User: The target is a JAB domain-containing protein from Sphingomonadaceae.

Target sequence: MTDFFEMPERWVLPDFIWKQSLEDMALDGAKGCEGVALWLGRHHEGAAVISACVLLRGPGVVKRPNHLSISAGLMNQVTMAALELDLILIGQVHSHSPLASTDLSYPDRYLGITERGYLSLVAPDFAQNPATRLAHCGVHVHEGAAGWRRMAAAEISSRFELPDLTPHAPLVIGGPA

Starting binder: MKVDENFVELVYRIDKYKLHVYIPKEYSEDEEILSFLKNVVKKANKKKSEEKARIAIKLYFQQQNLEPVIVEVEAE

The predicted pose of the binder on its target:
Amino acid sequence: MTDFFEMPERWVLPDFIWKQSLEDMALDGAKGCEGVALWLGRHHEGAAVISACVLLRGPGVVKRPNHLSISAGLMNQVTMAALELDLILIGQVHSHSPLASTDLSYPDRYLGITERGYLSLVAPDFAQNPATRLAHCGVHVHEGAAGWRRMAAAEISSRFELPDLTPHAPLVIGGPA
Amino acid sequence: MKVDENFVELVYRIDKYKLHVYIPKEYSEDEEILSFLKNVVKKANKKKSEEKARIAIKLYFQQQNLEPVIVEVEAE
């Protein structure tokens, strides 16, 4: 039984990937819509190490004031890109309006990826504040049968590293940048 | 894990491993799903990455809110 996901002890989220995620979601937020970014990486020595940010474009992603969806075709393209780079999906972030909490909504909790160790972050205020930090977000990890758990601020600071690494471009999938 | 008569088995080879994919019968003639699986296997073979193929298939089905897929890896 070596084929299930191990729960990461910690996450490495390079600061530039966090910034790429916020900046892209802020474009949608300026239009009054939710945004989303996906994170690819690998497991290494008890950590989930994020190494690429995926930004979604084109008709396969629907971005509304209180709704996001990703088509099977677009998700297929994300999957192929991940495999080409020898990476896996580690987690995601999406944004909520200033009127909503940063908790996972019912669709967020029960639709989509629900694999043990998967991250789902919710950024506040349509990601309009570029200084947003993880502690300002709902930071959720899936615990398998126990479902989603929101991390407290102390847990976020102890389990996340945001190193200042040399940036590289995000992966833009489904349409032009 | 529960495989019953409502599943069909698809078997793929990735490097020196067999990948056993059990999908609900209603998906067995879905060309988009079958094409996805073949493309995953093709990409994973280039990287010799059977575990990432298993992960990719599982997460894809979850993202689409499809019935659970069971994927087992067997060493040759």

All structures and binding changes here are computed predictions, not laboratory measurements.

Binder Gln62 touches target Ile113 and hydrogen-bonds to Glu115 and the Thr114 backbone, while binder Asn65 touches target Leu111 and bonds to the Gly112 backbone. Estimate whether Q62I/N65Q improves, impairs or maintains binding.

Model: It likely impairs it severely, and no reliable complex is predicted. Isoleucine's side chain cannot hydrogen-bond to this target loop, which may matter, though the mutations are not separated.

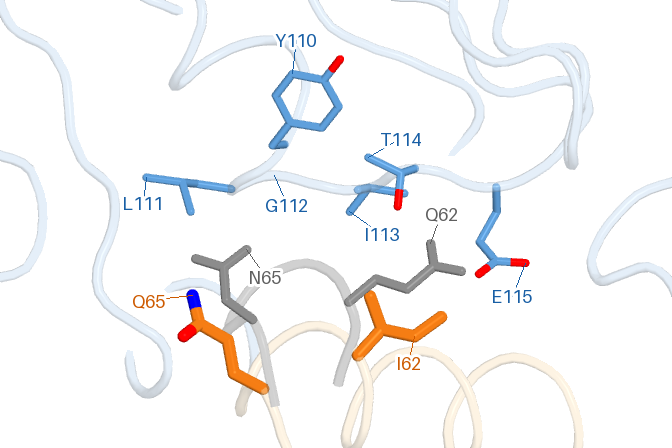
Q62I/N65Q beside target residues Tyr110 to Glu115, with old side chains gray, new ones orange and the target blue. Throughout, dashed lines are the polar contacts of just the one model drawn; a bond that most other predictions lack is treated as absent in the text.

User: Binder Val40 touches target Leu83, Lys47 meets target Glu84 and Asp86, and Gln64 bonds to the target's Ala72 backbone. With V40W/K47V/Q64V, would binding suffer?

Model: Yes, predicted binding suffers greatly, with no convincing pose. Tryptophan may crowd Leu83, and the valines give up polar contacts.

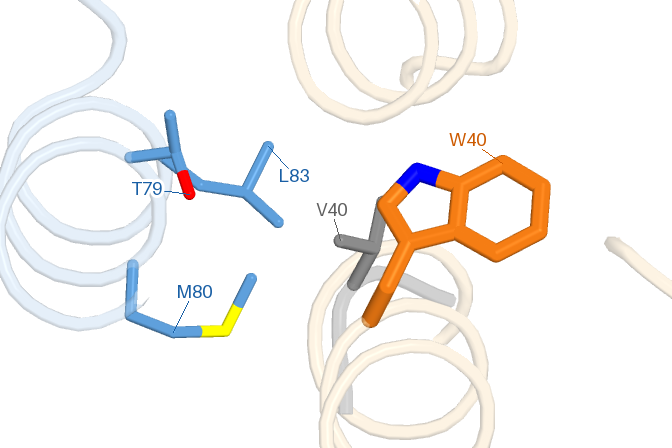
V40W near target Thr79, Met80 and Leu83.

User: Binder Asn39 rests on target Met80, Arg54 on target Asp3 and Phe4, and Tyr60 on target Met75 and Asn76. How would binding shift with N39L/R54N/Y60H?

Model: It would likely weaken sharply. The model cannot place this mutant with confidence, so contacts offer no explanation.

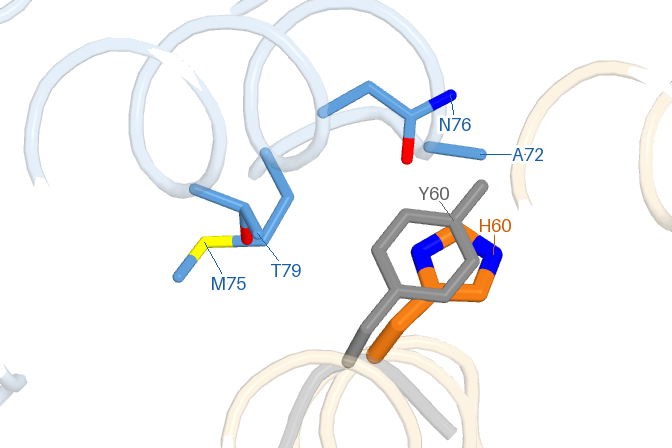
Y60H near target Ala72, Met75, Asn76 and Thr79.

User: Binder Met1 has no lasting contact, and Leu59 lies against target Leu89, Ile113 and Glu115. Does M1H/L59Q tend to improve or spoil binding?

Model: Neither, in the prediction, so the starting design remains the baseline. Gln59 still touches target Leu89 and Ile113 and adds a hydrogen bond to the Leu89 backbone, perhaps compensating for lost hydrophobic contact.

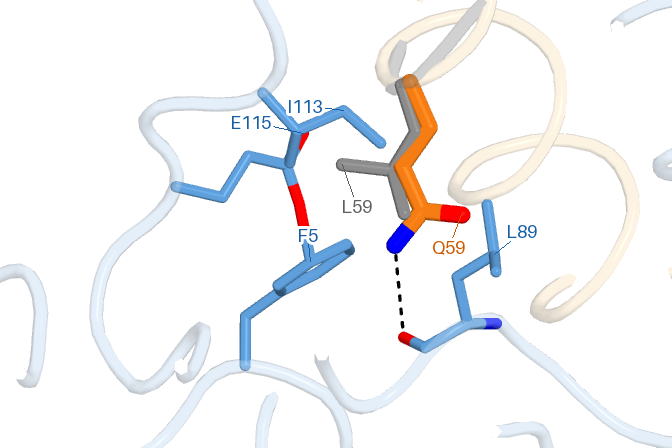
L59Q near target Phe5, Leu89, Ile113 and Glu115.

User: Binder Glu50 makes no stable contact, while Leu59 and Gln62 both reach target Ile113 and Glu115. Estimate the effect of E50P/L59Q/Q62D.

Model: It likely improves binding, and this mutant becomes the baseline. Gln59 bonds to both the target's Leu89 backbone and Glu115. Asp62 lets go of Glu115 but keeps Ile113 and the Thr114 backbone, and Pro50 makes no lasting contact. Since L59Q gave no gain earlier, the other mutations or the combination probably matter.

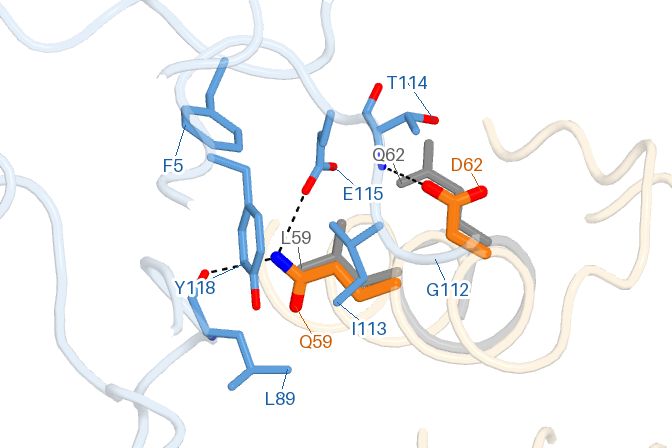
L59Q/Q62D near target Leu89, Ile113, Thr114 and Glu115.

User: Neither Pro68 nor Ile70 of the binder consistently touches the target. Would binding suffer with P68L/I70D?

Model: No, it is predicted to improve, making this the baseline. Neither new residue holds a contact, but binder Gln63 regains target Ile113 and Gln64 bonds to the target's Ile70 backbone, while Asn65 slips from Leu111. The effect appears indirect.

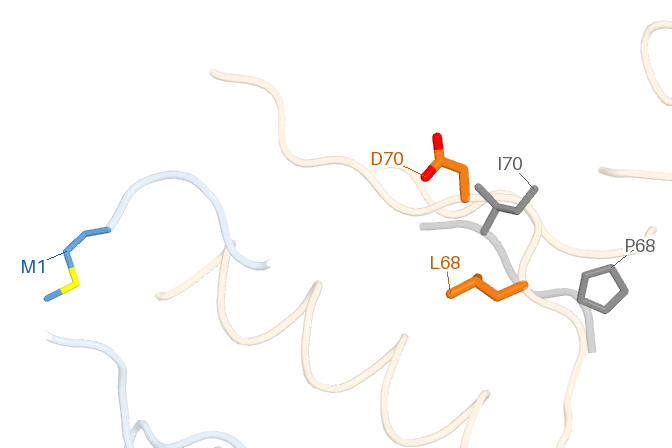
P68L/I70D with target Met1.

User: Binder Phe36 covers target Asn76, Thr79 and Met80, Asp62 meets target Ile113 and Thr114, and Gln63 touches target Met75 and Ile113. How would binding shift with F36L/D62E/Q63E?

Model: It would probably weaken greatly. Leu36 reaches only Asn76, Glu62 approaches the like-charged target Glu115, and Glu63 puts a charge against the same hydrophobic partners. Any of these could contribute.

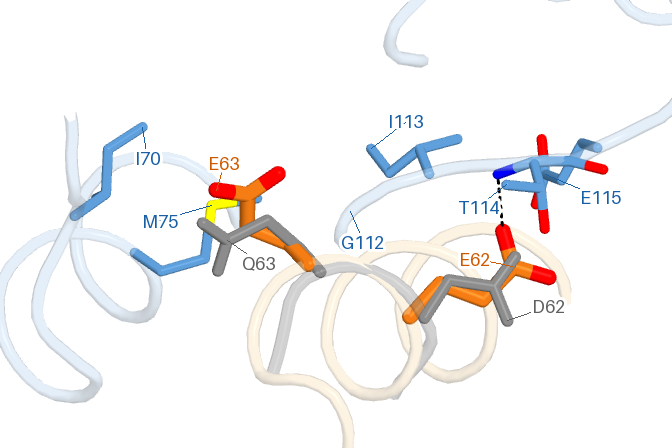
D62E/Q63E near target Met75, Ile113, Thr114 and Glu115.

User: Binder Ser28 has no regular partner, and Ser49 hydrogen-bonds to target Asp86. Does S28A/S49A improve or spoil binding?

Model: It is predicted to spoil it. Ala49 only grazes Asp86, and binder Gln63 loses target Ile113. The missing hydroxyl may contribute, but S28A cannot be ruled out.

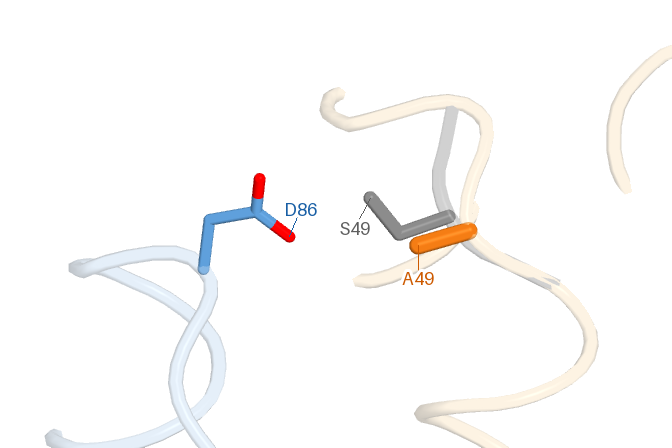
S49A beside target Asp86.

User: Binder Lys43 lies on target Met80 and Leu83 and forms a salt bridge with Glu84. Binder Gln63 touches target Met75 and Ile113. Estimate the effect of K43Y/Q63W.

Model: It likely impairs binding heavily. Tyr43 keeps its neighbors but loses the salt bridge. Trp63 adds contacts, including a bond to the target's Ile70 backbone, while binder Gln64 loses its backbone bonds. Extra bulk seems a poor trade for these polar interactions.

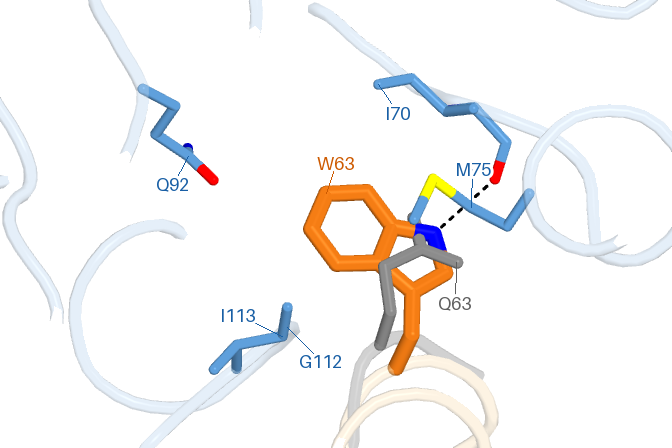
Q63W near target Ile70, Met75, Gly112 and Ile113.

User: Binder Lys46 has no steady partner, Gln63 touches target Met75 and Ile113, and Gln64 bonds to the target's Ile70 and Ala72 backbone. Would binding suffer with K46E/Q63N/Q64A?

Model: No, it is expected to hold steady, so the baseline stays. Ala64 loses those bonds, but Asn63 takes over the one to target Ile70, possibly compensating. Glu46 seems tolerated despite nearing target Glu84.

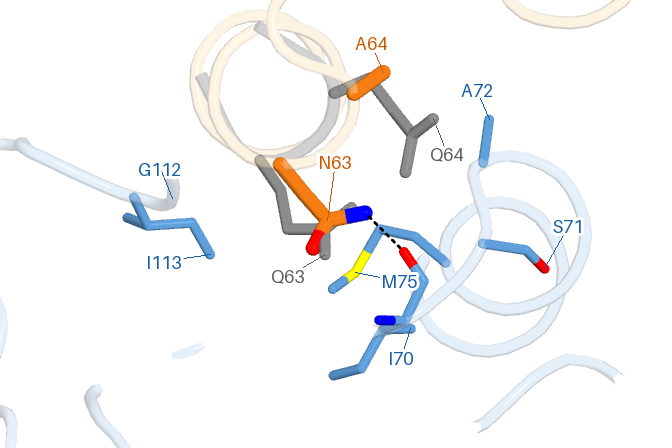
Q63N/Q64A near target Ile70, Ala72 and Met75.

User: Binder Lys47 meets target Glu84 and Asp86, and Gln59 bonds to target Leu89 and Glu115. How would binding shift with K47H/Q59K?

Model: It would likely weaken drastically, with no dependable pose. Histidine largely gives up the charge facing the acidic patch, and Lys59 might bury a charge between target Leu89 and Ile113.

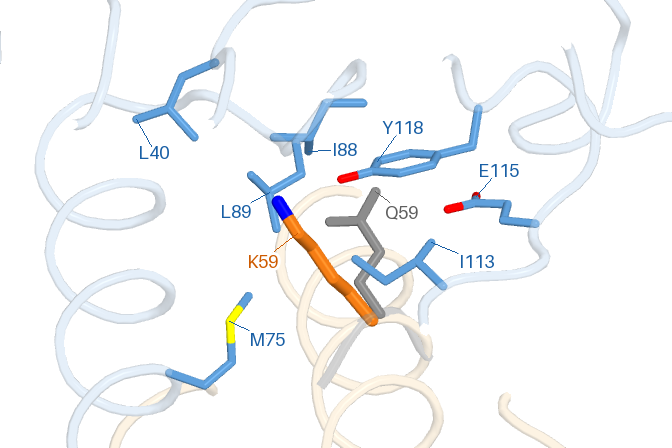
Q59K overlaid on the baseline's pose, near target Leu89, Ile113 and Glu115.

User: Binder Ser49 bonds to target Asp86, and Asp62 meets target Ile113 and Thr114. Does S49A/D62Q improve or spoil binding?

Model: Seemingly neither in the model, and the baseline stands. Ala49 again loses its bond, while Gln62 bonds to the target backbone at Thr114 and Glu115. Either Gln62 offsets the loss or the serine matters little.

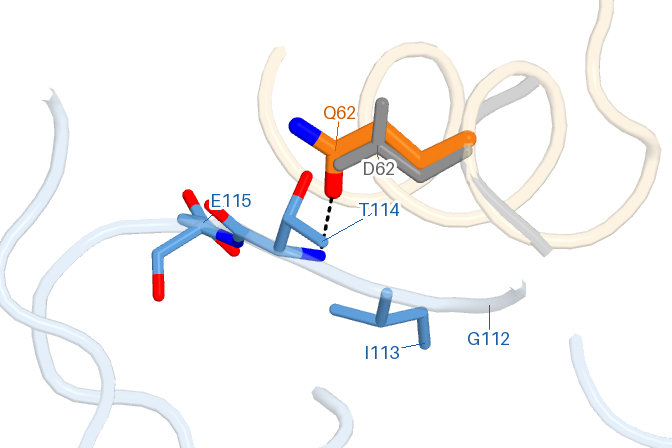
D62Q beside target Gly112 to Glu115.

User: Binder Glu51 touches target Phe4, Ile55 touches target Phe4 and Ile88, and Asn65 brushes target Leu111. Estimate the effect of E51W/I55M/N65M.

Model: It likely impairs binding badly. Trp51 adds target Met1, Met55 adds Phe5 and Glu115, and Met65 settles on Leu111. However, binder Gln63 loses target Ile113 and Gln64 loses target Ile70, suggesting that the larger side chains disturb the fit.

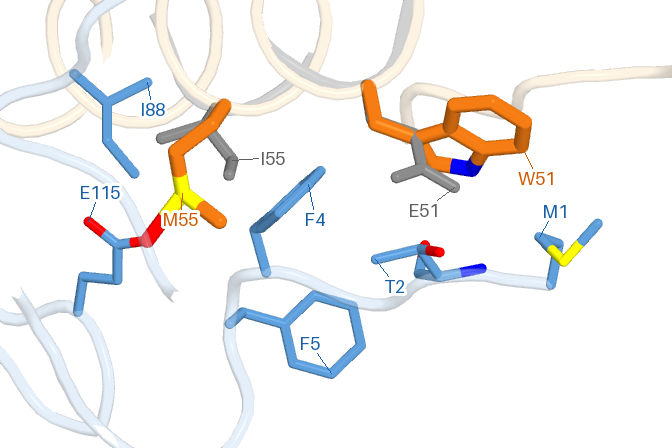
E51W/I55M near target Met1, Phe4, Phe5, Ile88 and Glu115.

User: Binder Phe36 covers target Asn76, Thr79 and Met80, and Tyr60 lies on target Met75 and Asn76. Would binding suffer with F36Y/Y60N?

Model: Yes, predicted binding falls steeply. Tyr36 bonds to Thr79 and Asn60 to Asn76, but Asn60 no longer reaches Met75. New hydrogen bonds apparently cannot replace the aromatic packing, though F36Y may share the blame.

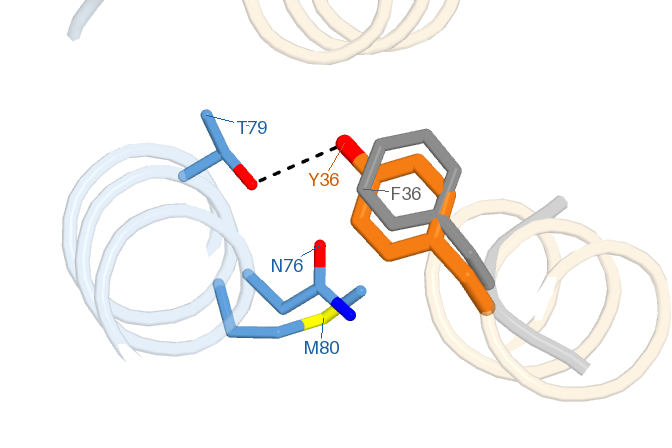
F36Y near target Asn76, Thr79 and Met80.

User: Binder Tyr60 and Gln63 share target Met75, and Gln64 bonds to the target's Ile70 and Ala72 backbone. How would binding shift with Y60I/Q63E/Q64N?

Model: It would probably weaken greatly. Ile60 and Glu63 now contact target Thr79, Asn64 bonds to Asn76 instead, and binder Phe36 loses Thr79 and Met80. Removing the tyrosine may let the helices shift against the target.

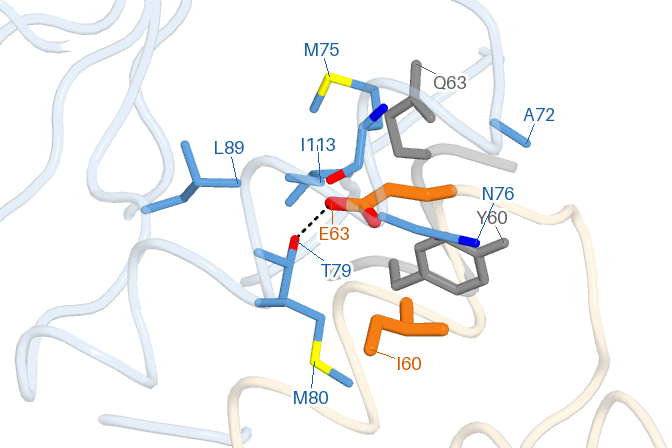
Y60I/Q63E near target Met75, Asn76, Thr79 and Ile113.

User: Binder Lys52 lies along target Asp86, Leu87 and Ile88, forming a salt bridge with Asp86. Binder Gln59 sits against target Leu89 and Ile113. Does K52H/Q59W improve or spoil binding?

Model: It is predicted to spoil it severely, leaving no trustworthy pose. Histidine probably forfeits the salt bridge, and tryptophan may be too large for a site that accepts leucine or glutamine.

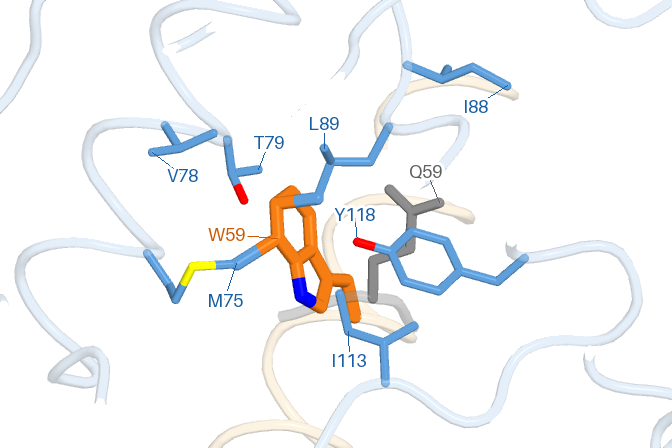
Q59W near target Met75, Ile88, Leu89 and Ile113.

User: Binder Asn39 touches target Met80, and Ala56 touches target Leu83. Estimate the effect of N39D/A56G.

Model: It likely improves binding, and this mutant becomes the baseline. Asp39 keeps Met80 and bonds to target Asn76, while Gly56 just skims target Thr79. Binder Glu32 gains target Ala72, Val40 gains Met80 as Phe36 loses it, and Lys47 leaves Asp86 for a salt bridge with Glu84. The new bond and the room glycine leaves may together reseat the binder.

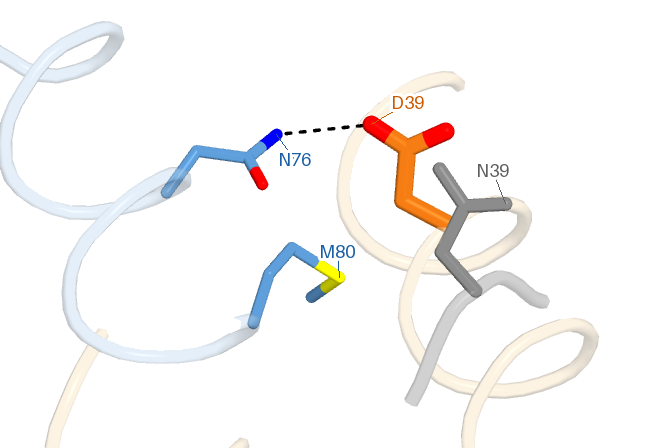
N39D near target Asn76 and Met80.

User: Which design is best overall?

Model: That last baseline, carrying N39D/E50P/A56G/L59Q/Q62D/P68L/I70D. Its interface is modelled with confidence, and its predicted binding is far better than at the start.

Final binder: MKVDENFVELVYRIDKYKLHVYIPKEYSEDEEILSFLKDVVKKANKKKSPEKARIGIKQYFDQQNLELVDVEVEAE

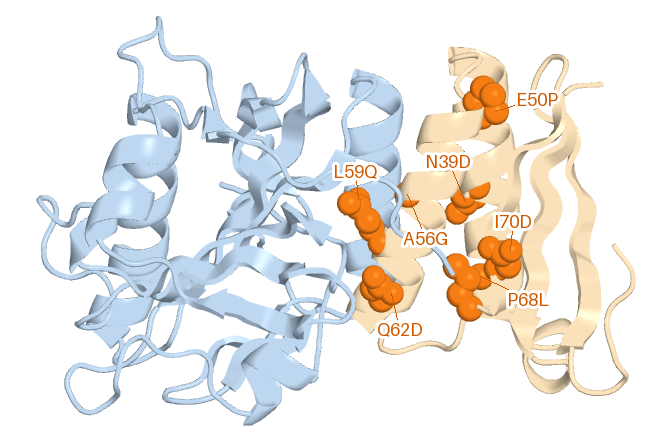
The final complex, with the target pale blue, the binder pale orange and mutated side chains as orange spheres.

User: What does this target want from a binder?

Model: The predictions favor aromatic Phe36 and Tyr60, with compact Val40, against the target helix spanning Met75 to Leu83, and Ile55 against target Phe4 and Ile88. They favor Lys43, Lys47 and Lys52 facing the acidic Glu84 and Asp86 of the target, and Asp39 paired with Gly56.

Elsewhere they favor modest polar side chains that reach the target backbone: Gln59 at Leu89, aspartate or glutamine at binder position 62 near Thr114, and an amide at 63 or 64 for target Ile70. Leu68 and Asp70 on the binder appear to help indirectly.

They disfavor replacing those aromatics or lysines, adding tryptophan at the interface, glutamate at 62 or 63, and lysine at 59. Because the mutations came in groups, these preferences are inferences, and several mutants gained contacts while losing predicted binding.